A phenylalanine at the very end of the chain marks one edge of this site on ArdA, an antirestriction protein from Weeksellaceae. The rest of the site spans acid-rich helices and neighbouring strands and loops. The binder is an antibody Fv.

Target sequence: MLYIDCFGISDLNEVIDRINECYVGEYSDDETFVQSLLEETGDIPQNMPSYICIDWESTARNVMYDYSTSNNHYFRSF

Starting antibody: VH: QVQLQESGPGLVKPSETLSLTCTVSGGFINSIYLYWTWIRQSPGKGLEWIGHIFHDGETYYNPSLKSRLTISIDTSKTQFSLKLSSVTAADTAIYYCVRVVKGSSRDIWGQGTMVTVSS VL: DIQMTQSPSSLSASVGDRVTITCQASQDIGLFLNWYQQKPGKAPKLLIYDASRLQTGVPSRFSGSGSGTDFTFTISSLQPEDIATYFCQHVGYSSIAFGGGTKVEIK

Every structure here is computed, and every binding outcome is drawn from those models rather than from measurement. Numbering is sequential along each chain. Each mutant is built on and compared with the working design, the best so far.

## Mutant 1

Problem: What does heavy-chain F28P/Y33N do in CDR-H1?

Solution: Predicted binding is much weaker. Heavy-chain Phe28 originally rests against target Glu39 and Glu40, while heavy-chain Tyr33 lies against target Val24, Leu37 and Glu40 and hydrogen bonds to Tyr27 and Ser36. The mutant cannot be placed reliably. Removing both rings probably leaves this helix poorly covered.

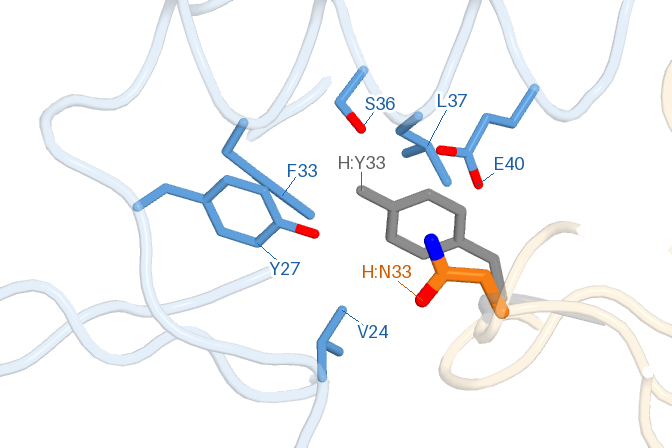
Heavy-chain Y33N is laid onto the earlier pose, with the old side chain gray, the new one orange, and target residues including Tyr27, Ser36 and Leu37 blue. Only one of the repeated predictions is pictured each time, with dashes for its possible hydrogen bonds; a bond that most other predictions lack is treated as absent in the text.

## Mutant 2

Problem: How does heavy-chain Y35F, also in CDR-H1, fare?

Solution: It brings a predicted loss. Heavy-chain Tyr35 only grazes target Glu21, and the mutant's pose is uncertain. Phenylalanine lacks just the hydroxyl, suggesting that a polar tip suits the nearby acid.

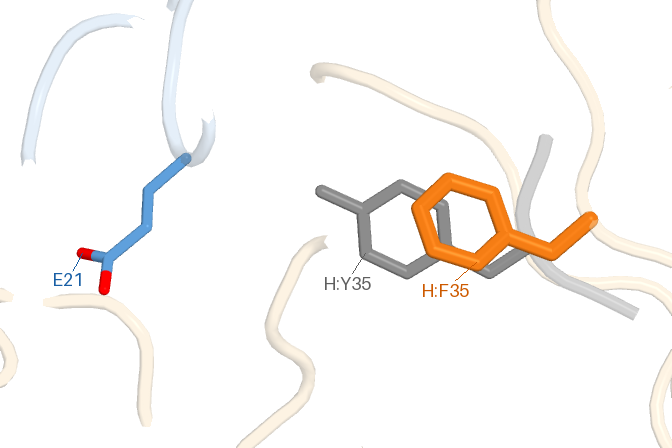
Heavy-chain Y35F is shown with target Glu21.

## Mutant 3

Problem: What follows from light-chain R53D, a charge reversal in CDR-L2?

Solution: The predicted loss is large. Light-chain Arg53 forms a salt bridge with target Asp66 and hydrogen bonds to the backbone of target Tyr65 and Phe78. No dependable pose emerges for the mutant, but aspartate cannot donate those bonds and would probably repel Asp66.

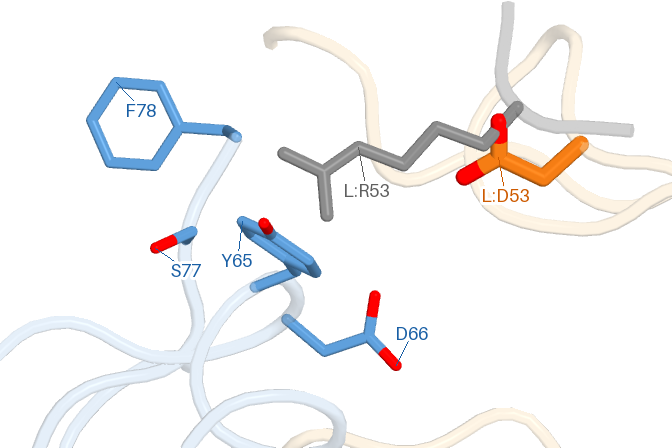
Light-chain R53D is shown with target Tyr65, Asp66 and Phe78.

## Mutant 4

Problem: What happens with heavy-chain L34I in CDR-H1 and light-chain G30D in CDR-L1?

Solution: Predicted binding is about the same, and neither substitution is kept. Before and after, heavy-chain position 34 only brushes target Thr41, and light-chain position 30 only brushes target Arg18. The added acid makes no salt bridge.

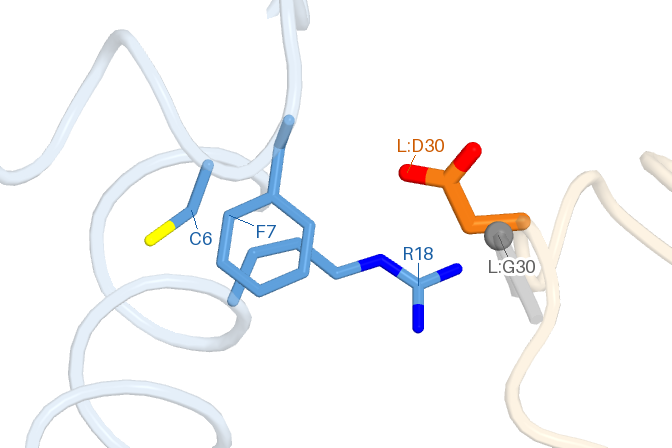
Light-chain G30D appears with target Cys6, Phe7 and Arg18.

## Mutant 5

Problem: How does heavy-chain L34S fare with light-chain D50L in CDR-L2?

Solution: Predicted binding falls sharply, and no reliable pose is found. Light-chain Asp50 pairs with target Arg76, which leucine cannot do. Heavy-chain Leu34 hardly meets the target but may support its own loop, so either substitution could be responsible.

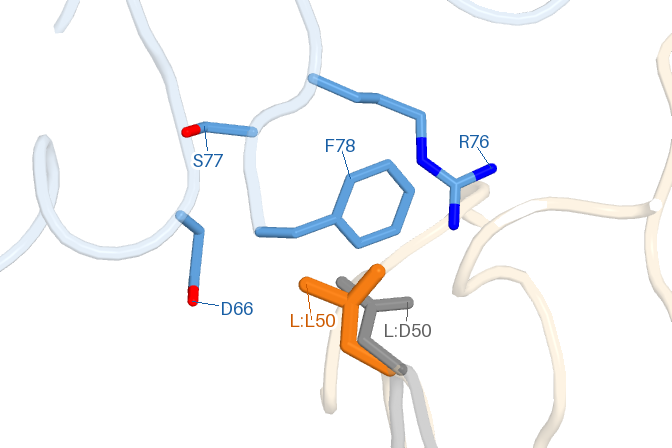
Light-chain D50L is laid onto the earlier pose with target Asp66, Arg76 and Phe78.

## Mutant 6

Problem: What comes of heavy-chain L34G with light-chain G30S/R53S?

Solution: The result is a large predicted loss, with the placement unresolved. Serine is uncharged and probably too short to replace light-chain Arg53 against target Asp66. Glycine at heavy-chain position 34 may also loosen CDR-H1.

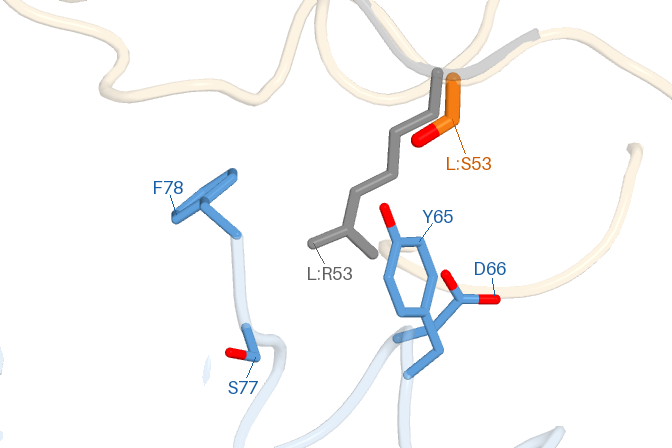
Light-chain R53S is laid onto the earlier pose with target Tyr65, Asp66 and Phe78.

## Mutant 7

Problem: What is the effect of light-chain D50G/G92R, in CDR-L2 and CDR-L3?

Solution: Predicted binding is weaker. Light-chain position 50 gives up the acid that pairs with target Arg76, while a long side chain replaces light-chain Gly92 beside target Glu21. Lost pairing or crowding could explain this, though the mutant's pose is too uncertain to tell.

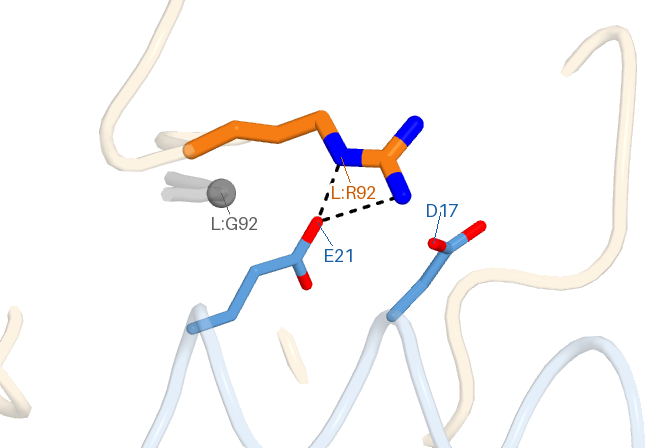
Light-chain G92R is shown with target Asp17 and Glu21.

## Mutant 8

Problem: How does heavy-chain I32R/Y33H with light-chain G30S compare?

Solution: Predicted binding is stronger, and all three substitutions enter the working design. Heavy-chain Arg32 lies against target Tyr27, which isoleucine scarcely reached. Heavy-chain His33 keeps the hydrogen bonds to target Tyr27 and Ser36, bonds to the backbone of Leu37 and meets target Phe33. A compact polar ring seems to suit this partly greasy patch.

Light-chain Ser30 makes only glancing contact, and light-chain Tyr49 loses its hydrogen bond to target Asp66. No single substitution can take the credit.

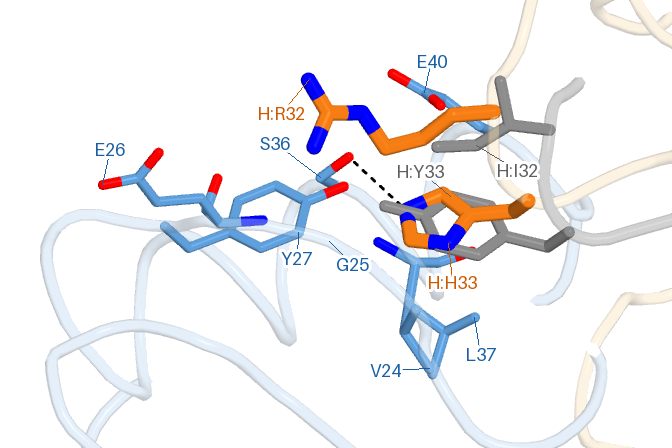
Heavy-chain I32R/Y33H appears with target Val24, Tyr27, Ser36, Leu37 and Glu40.

## Mutant 9

Problem: What do heavy-chain G103K in CDR-H3 and light-chain F32I in CDR-L1 do together?

Solution: They weaken predicted binding greatly and leave no trustworthy pose. The backbone of heavy-chain Gly103 hydrogen bonds to target Glu21 and Arg76, a close approach that a side chain probably obstructs. Light-chain Phe32 also gives up a ring that covers target Glu21, Cys22 and Phe78.

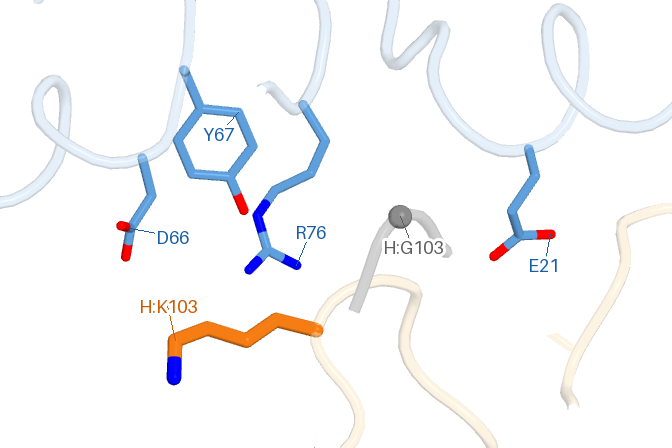
Heavy-chain G103K is laid onto the earlier pose with target Glu21, Tyr67 and Arg76.

## Mutant 10

Problem: What does light-chain S30W/L31Y/Y93T bring to CDR-L1 and CDR-L3?

Solution: A large predicted loss follows. Light-chain Trp30 gains packing against target Arg18 and Phe78, but light-chain Tyr31 loses leucine's contact with Phe78. Light-chain Thr93 hydrogen bonds to target Glu21 without covering Asn20 and Glu21 as tyrosine did. The new contacts apparently fail to make up for the old.

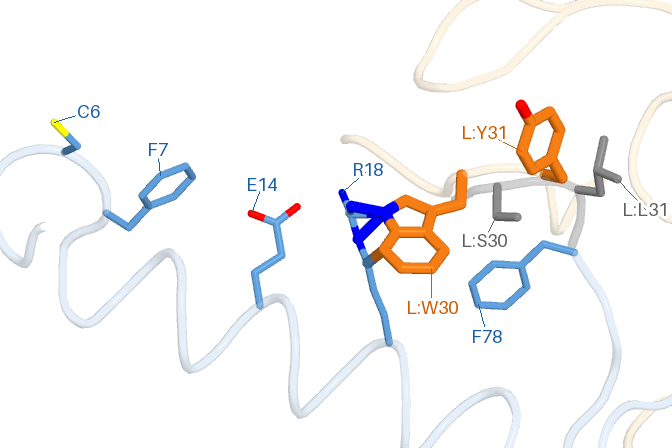
Light-chain S30W/L31Y is shown with target Phe7, Arg18 and Phe78.

## Mutant 11

Problem: How does heavy-chain F28N/R32K/R106L, spanning CDR-H1 and CDR-H3, fare?

Solution: Predicted binding is essentially unchanged, so the working design stays. Heavy-chain Asn28 still meets target Glu40, heavy-chain Lys32 only skims target Tyr27, and heavy-chain Leu106 drops the salt bridge to target Asp43. Either the lost contacts matter little, or new ones compensate, such as a hydrogen bond from heavy-chain Tyr35 to target Glu21.

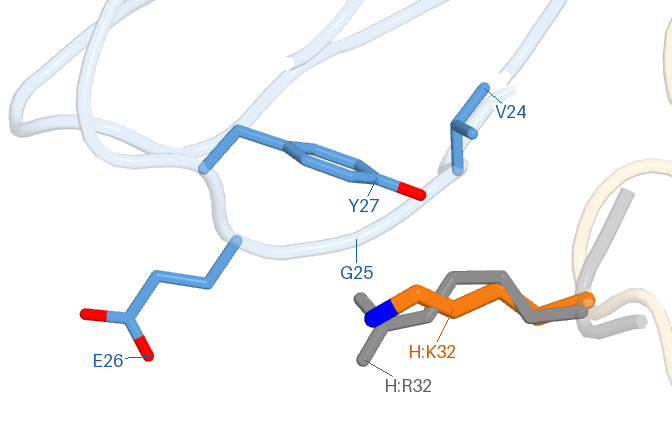
Heavy-chain R32K appears with target Val24, Glu26 and Tyr27.

## Mutant 12

Problem: What if light-chain F32I accompanies heavy-chain K102R in CDR-H3?

Solution: The pair gives a predicted loss. Heavy-chain Arg102 preserves lysine's hydrogen bond to the backbone of target Tyr23. Light-chain Ile32 keeps contact with target Phe78 but loses Glu21 and Cys22. The missing flat ring is the likelier cause, though it is not tested alone.

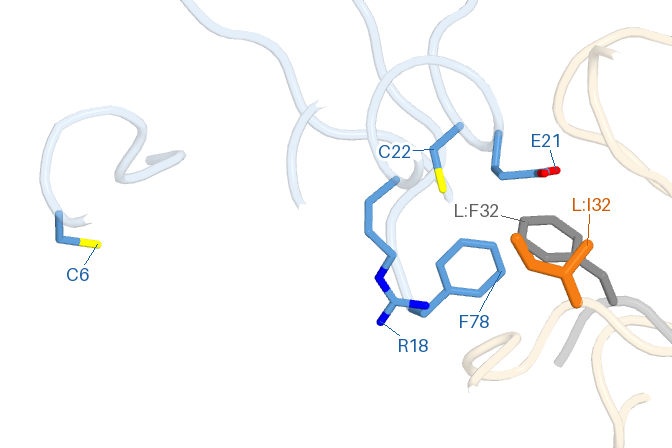
Light-chain F32I is shown with target Glu21, Cys22 and Phe78.

## Mutant 13

Problem: What does light-chain H90R do in CDR-L3?

Solution: It yields a predicted gain and is carried forward. Light-chain His90 has no consistent contact, whereas arginine forms salt bridges with target Glu14 and Asp17. These acids lie about a helical turn apart, and a long, positive side chain appears well suited to spanning them.

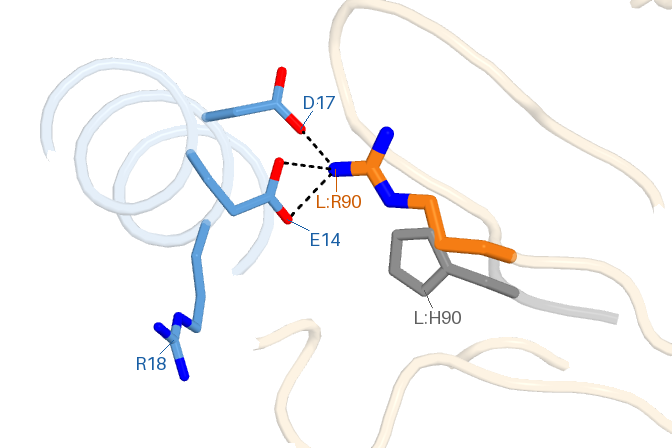
Light-chain H90R appears with target Glu14, Asp17 and Arg18.

## Mutant 14

Problem: How does light-chain S30D/D50T/G92K, touching each light-chain CDR, compare?

Solution: Predicted binding is far weaker. Light-chain Asp30 and Lys92 gain salt bridges with target Arg18 and Asp17, respectively, while light-chain Thr50 trades the salt bridge to target Arg76 for a hydrogen bond. These mostly favorable-looking contacts do not explain the result.

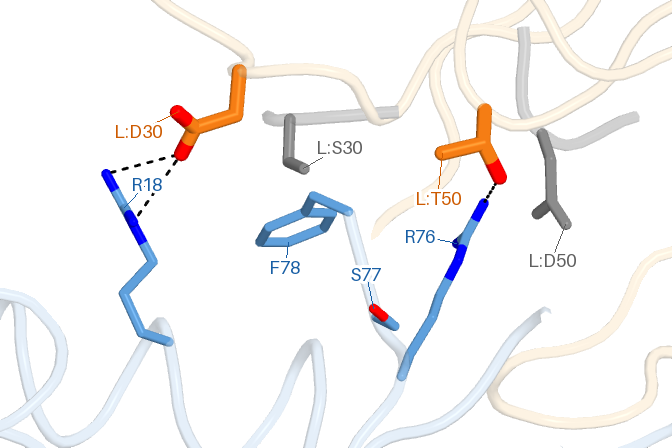
Light-chain S30D/D50T is shown with target Arg18, Arg76 and Phe78.

## Mutant 15

Problem: What follows from heavy-chain Y35K/S104E, in CDR-H1 and CDR-H3?

Solution: Predicted binding strengthens, and the working design takes both. Heavy-chain Tyr35 by now hydrogen bonds to target Glu21, and lysine turns that into a salt bridge. Heavy-chain Glu104 hydrogen bonds to target Tyr67, which the shorter serine did not. Either may help, as may a shift that brings light-chain Ser30 against target Ile9 and light-chain Phe32 against target Phe7.

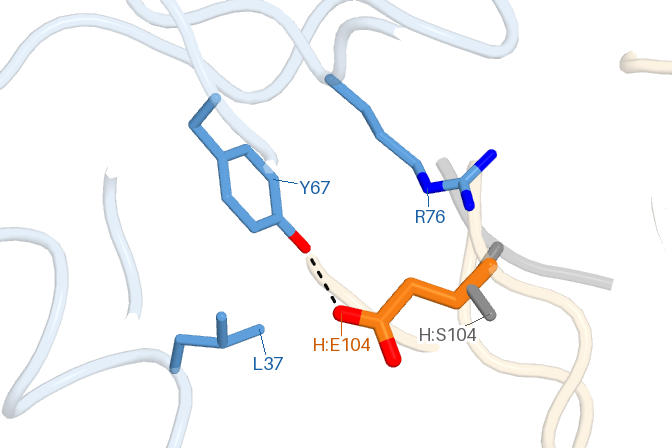
Heavy-chain S104E appears with target Leu37, Tyr67 and Arg76.

## Mutant 16

Problem: What happens when heavy-chain F54Y in CDR-H2 joins light-chain D50L/R90H?

Solution: Predicted binding holds about level, and none is kept. Light-chain Leu50 loses the salt bridge to target Arg76, light-chain His90 loses those to target Glu14 and Asp17, and heavy-chain Tyr54 merely grazes target Glu21. A new pairing of light-chain Asp28 with target Arg18 may compensate in part. Neither Asp50 nor Arg90 of the light chain seems indispensable in this setting.

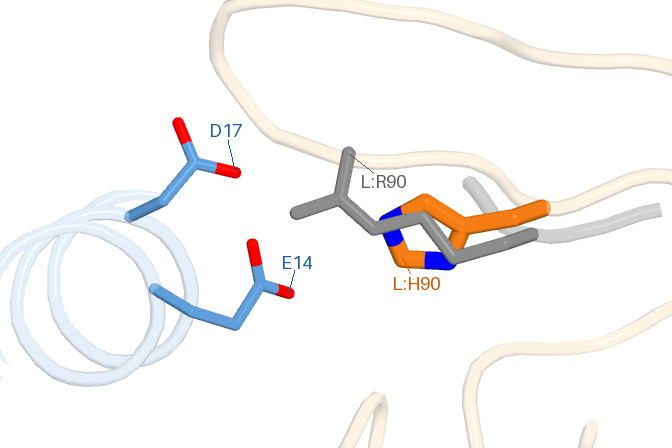
Light-chain R90H is shown with target Glu14 and Asp17.

## Mutant 17

Problem: What is the effect of heavy-chain E104M/R106T in CDR-H3?

Solution: There is a predicted loss. Heavy-chain Met104 leans on target Tyr67 without the hydrogen bond, and heavy-chain Thr106 no longer reaches target Asp43. Losing that salt bridge is tolerated in mutant 11, which tentatively points to position 104.

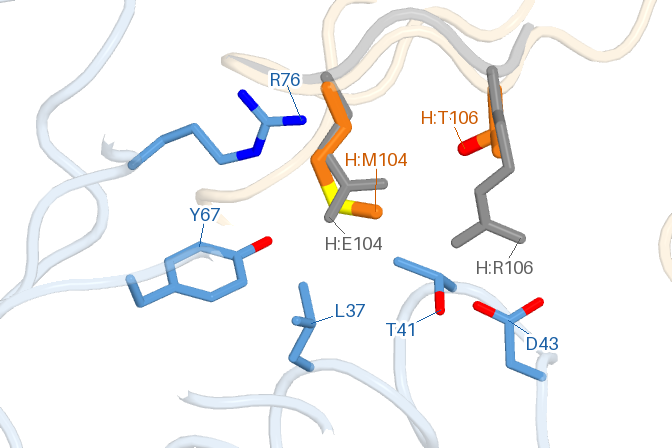
Heavy-chain E104M/R106T appears with target Asp43, Tyr67 and Arg76.

## Mutant 18

Problem: How does heavy-chain K102I/R106H fare with light-chain V91R in CDR-L3?

Solution: Predicted binding drops steeply. Heavy-chain Ile102 still touches target Glu21 but loses the hydrogen bond to the backbone of Tyr23, and heavy-chain His106 lets go of target Asp43. Light-chain Arg91 pairs with target Glu21 but sits near target Arg76, where repulsion may offset that pairing. Heavy-chain His33 also loses its bond to target Ser36.

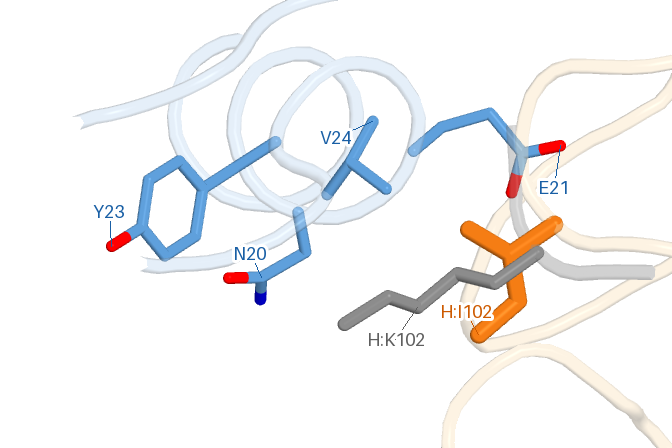
Heavy-chain K102I is shown with target Asn20, Glu21 and Tyr23.

## The final design

The best design is mutant 15, carrying heavy-chain I32R/Y33H/Y35K/S104E and light-chain G30S/H90R. Its predicted binding is much stronger than that of the starting antibody, and its interface is modelled with confidence.

Final sequence: VH: QVQLQESGPGLVKPSETLSLTCTVSGGFINSRHLKWTWIRQSPGKGLEWIGHIFHDGETYYNPSLKSRLTISIDTSKTQFSLKLSSVTAADTAIYYCVRVVKGESRDIWGQGTMVTVSS VL: DIQMTQSPSSLSASVGDRVTITCQASQDISLFLNWYQQKPGKAPKLLIYDASRLQTGVPSRFSGSGSGTDFTFTISSLQPEDIATYFCQRVGYSSIAFGGGTKVEIK

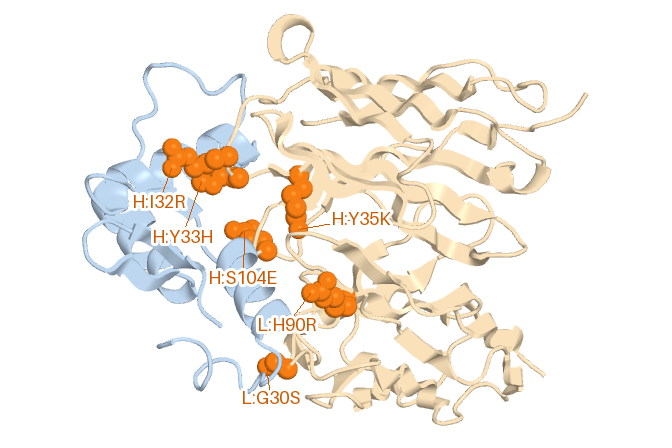
The whole final complex shows the target in pale blue and the binder in pale orange, with side chains that differ from the start as orange spheres.

## What this target wants

The predictions favor positive side chains placed against the target's acidic helix: light-chain Arg90 at Glu14 and Asp17, and heavy-chain Lys35 at Glu21. Only Arg90 shows a predicted gain on its own, and even it can be reverted alongside other substitutions with little change.

Around target Glu21, they favor glycine at heavy-chain position 103 for close backbone bonding, heavy-chain Lys102 as a donor to target Tyr23, and heavy-chain Glu104 as an acceptor for target Tyr67. Rings supply much of the modelled packing: a hydrogen-bonding one at heavy-chain position 33 by target Tyr27 and Ser36, light-chain Phe32 against target Phe7 and Phe78, and light-chain Tyr93 over target Asn20 and Glu21. Heavy-chain positions 28 and 106 appear more forgiving, and the evidence for an acid at light-chain position 50 is mixed.

The predictions disfavor removing the polar tip at heavy-chain position 35 and placing an acid at light-chain position 53, although Arg53 no longer makes its original bonds in the final model. Mutants that shrink heavy-chain Leu34 or add long positive side chains at heavy-chain position 103 or light-chain positions 91 and 92 also show predicted losses, always in company with other substitutions. Even on this acidic target, added positive charge seems to be favored only where it fits without disturbing its neighbours.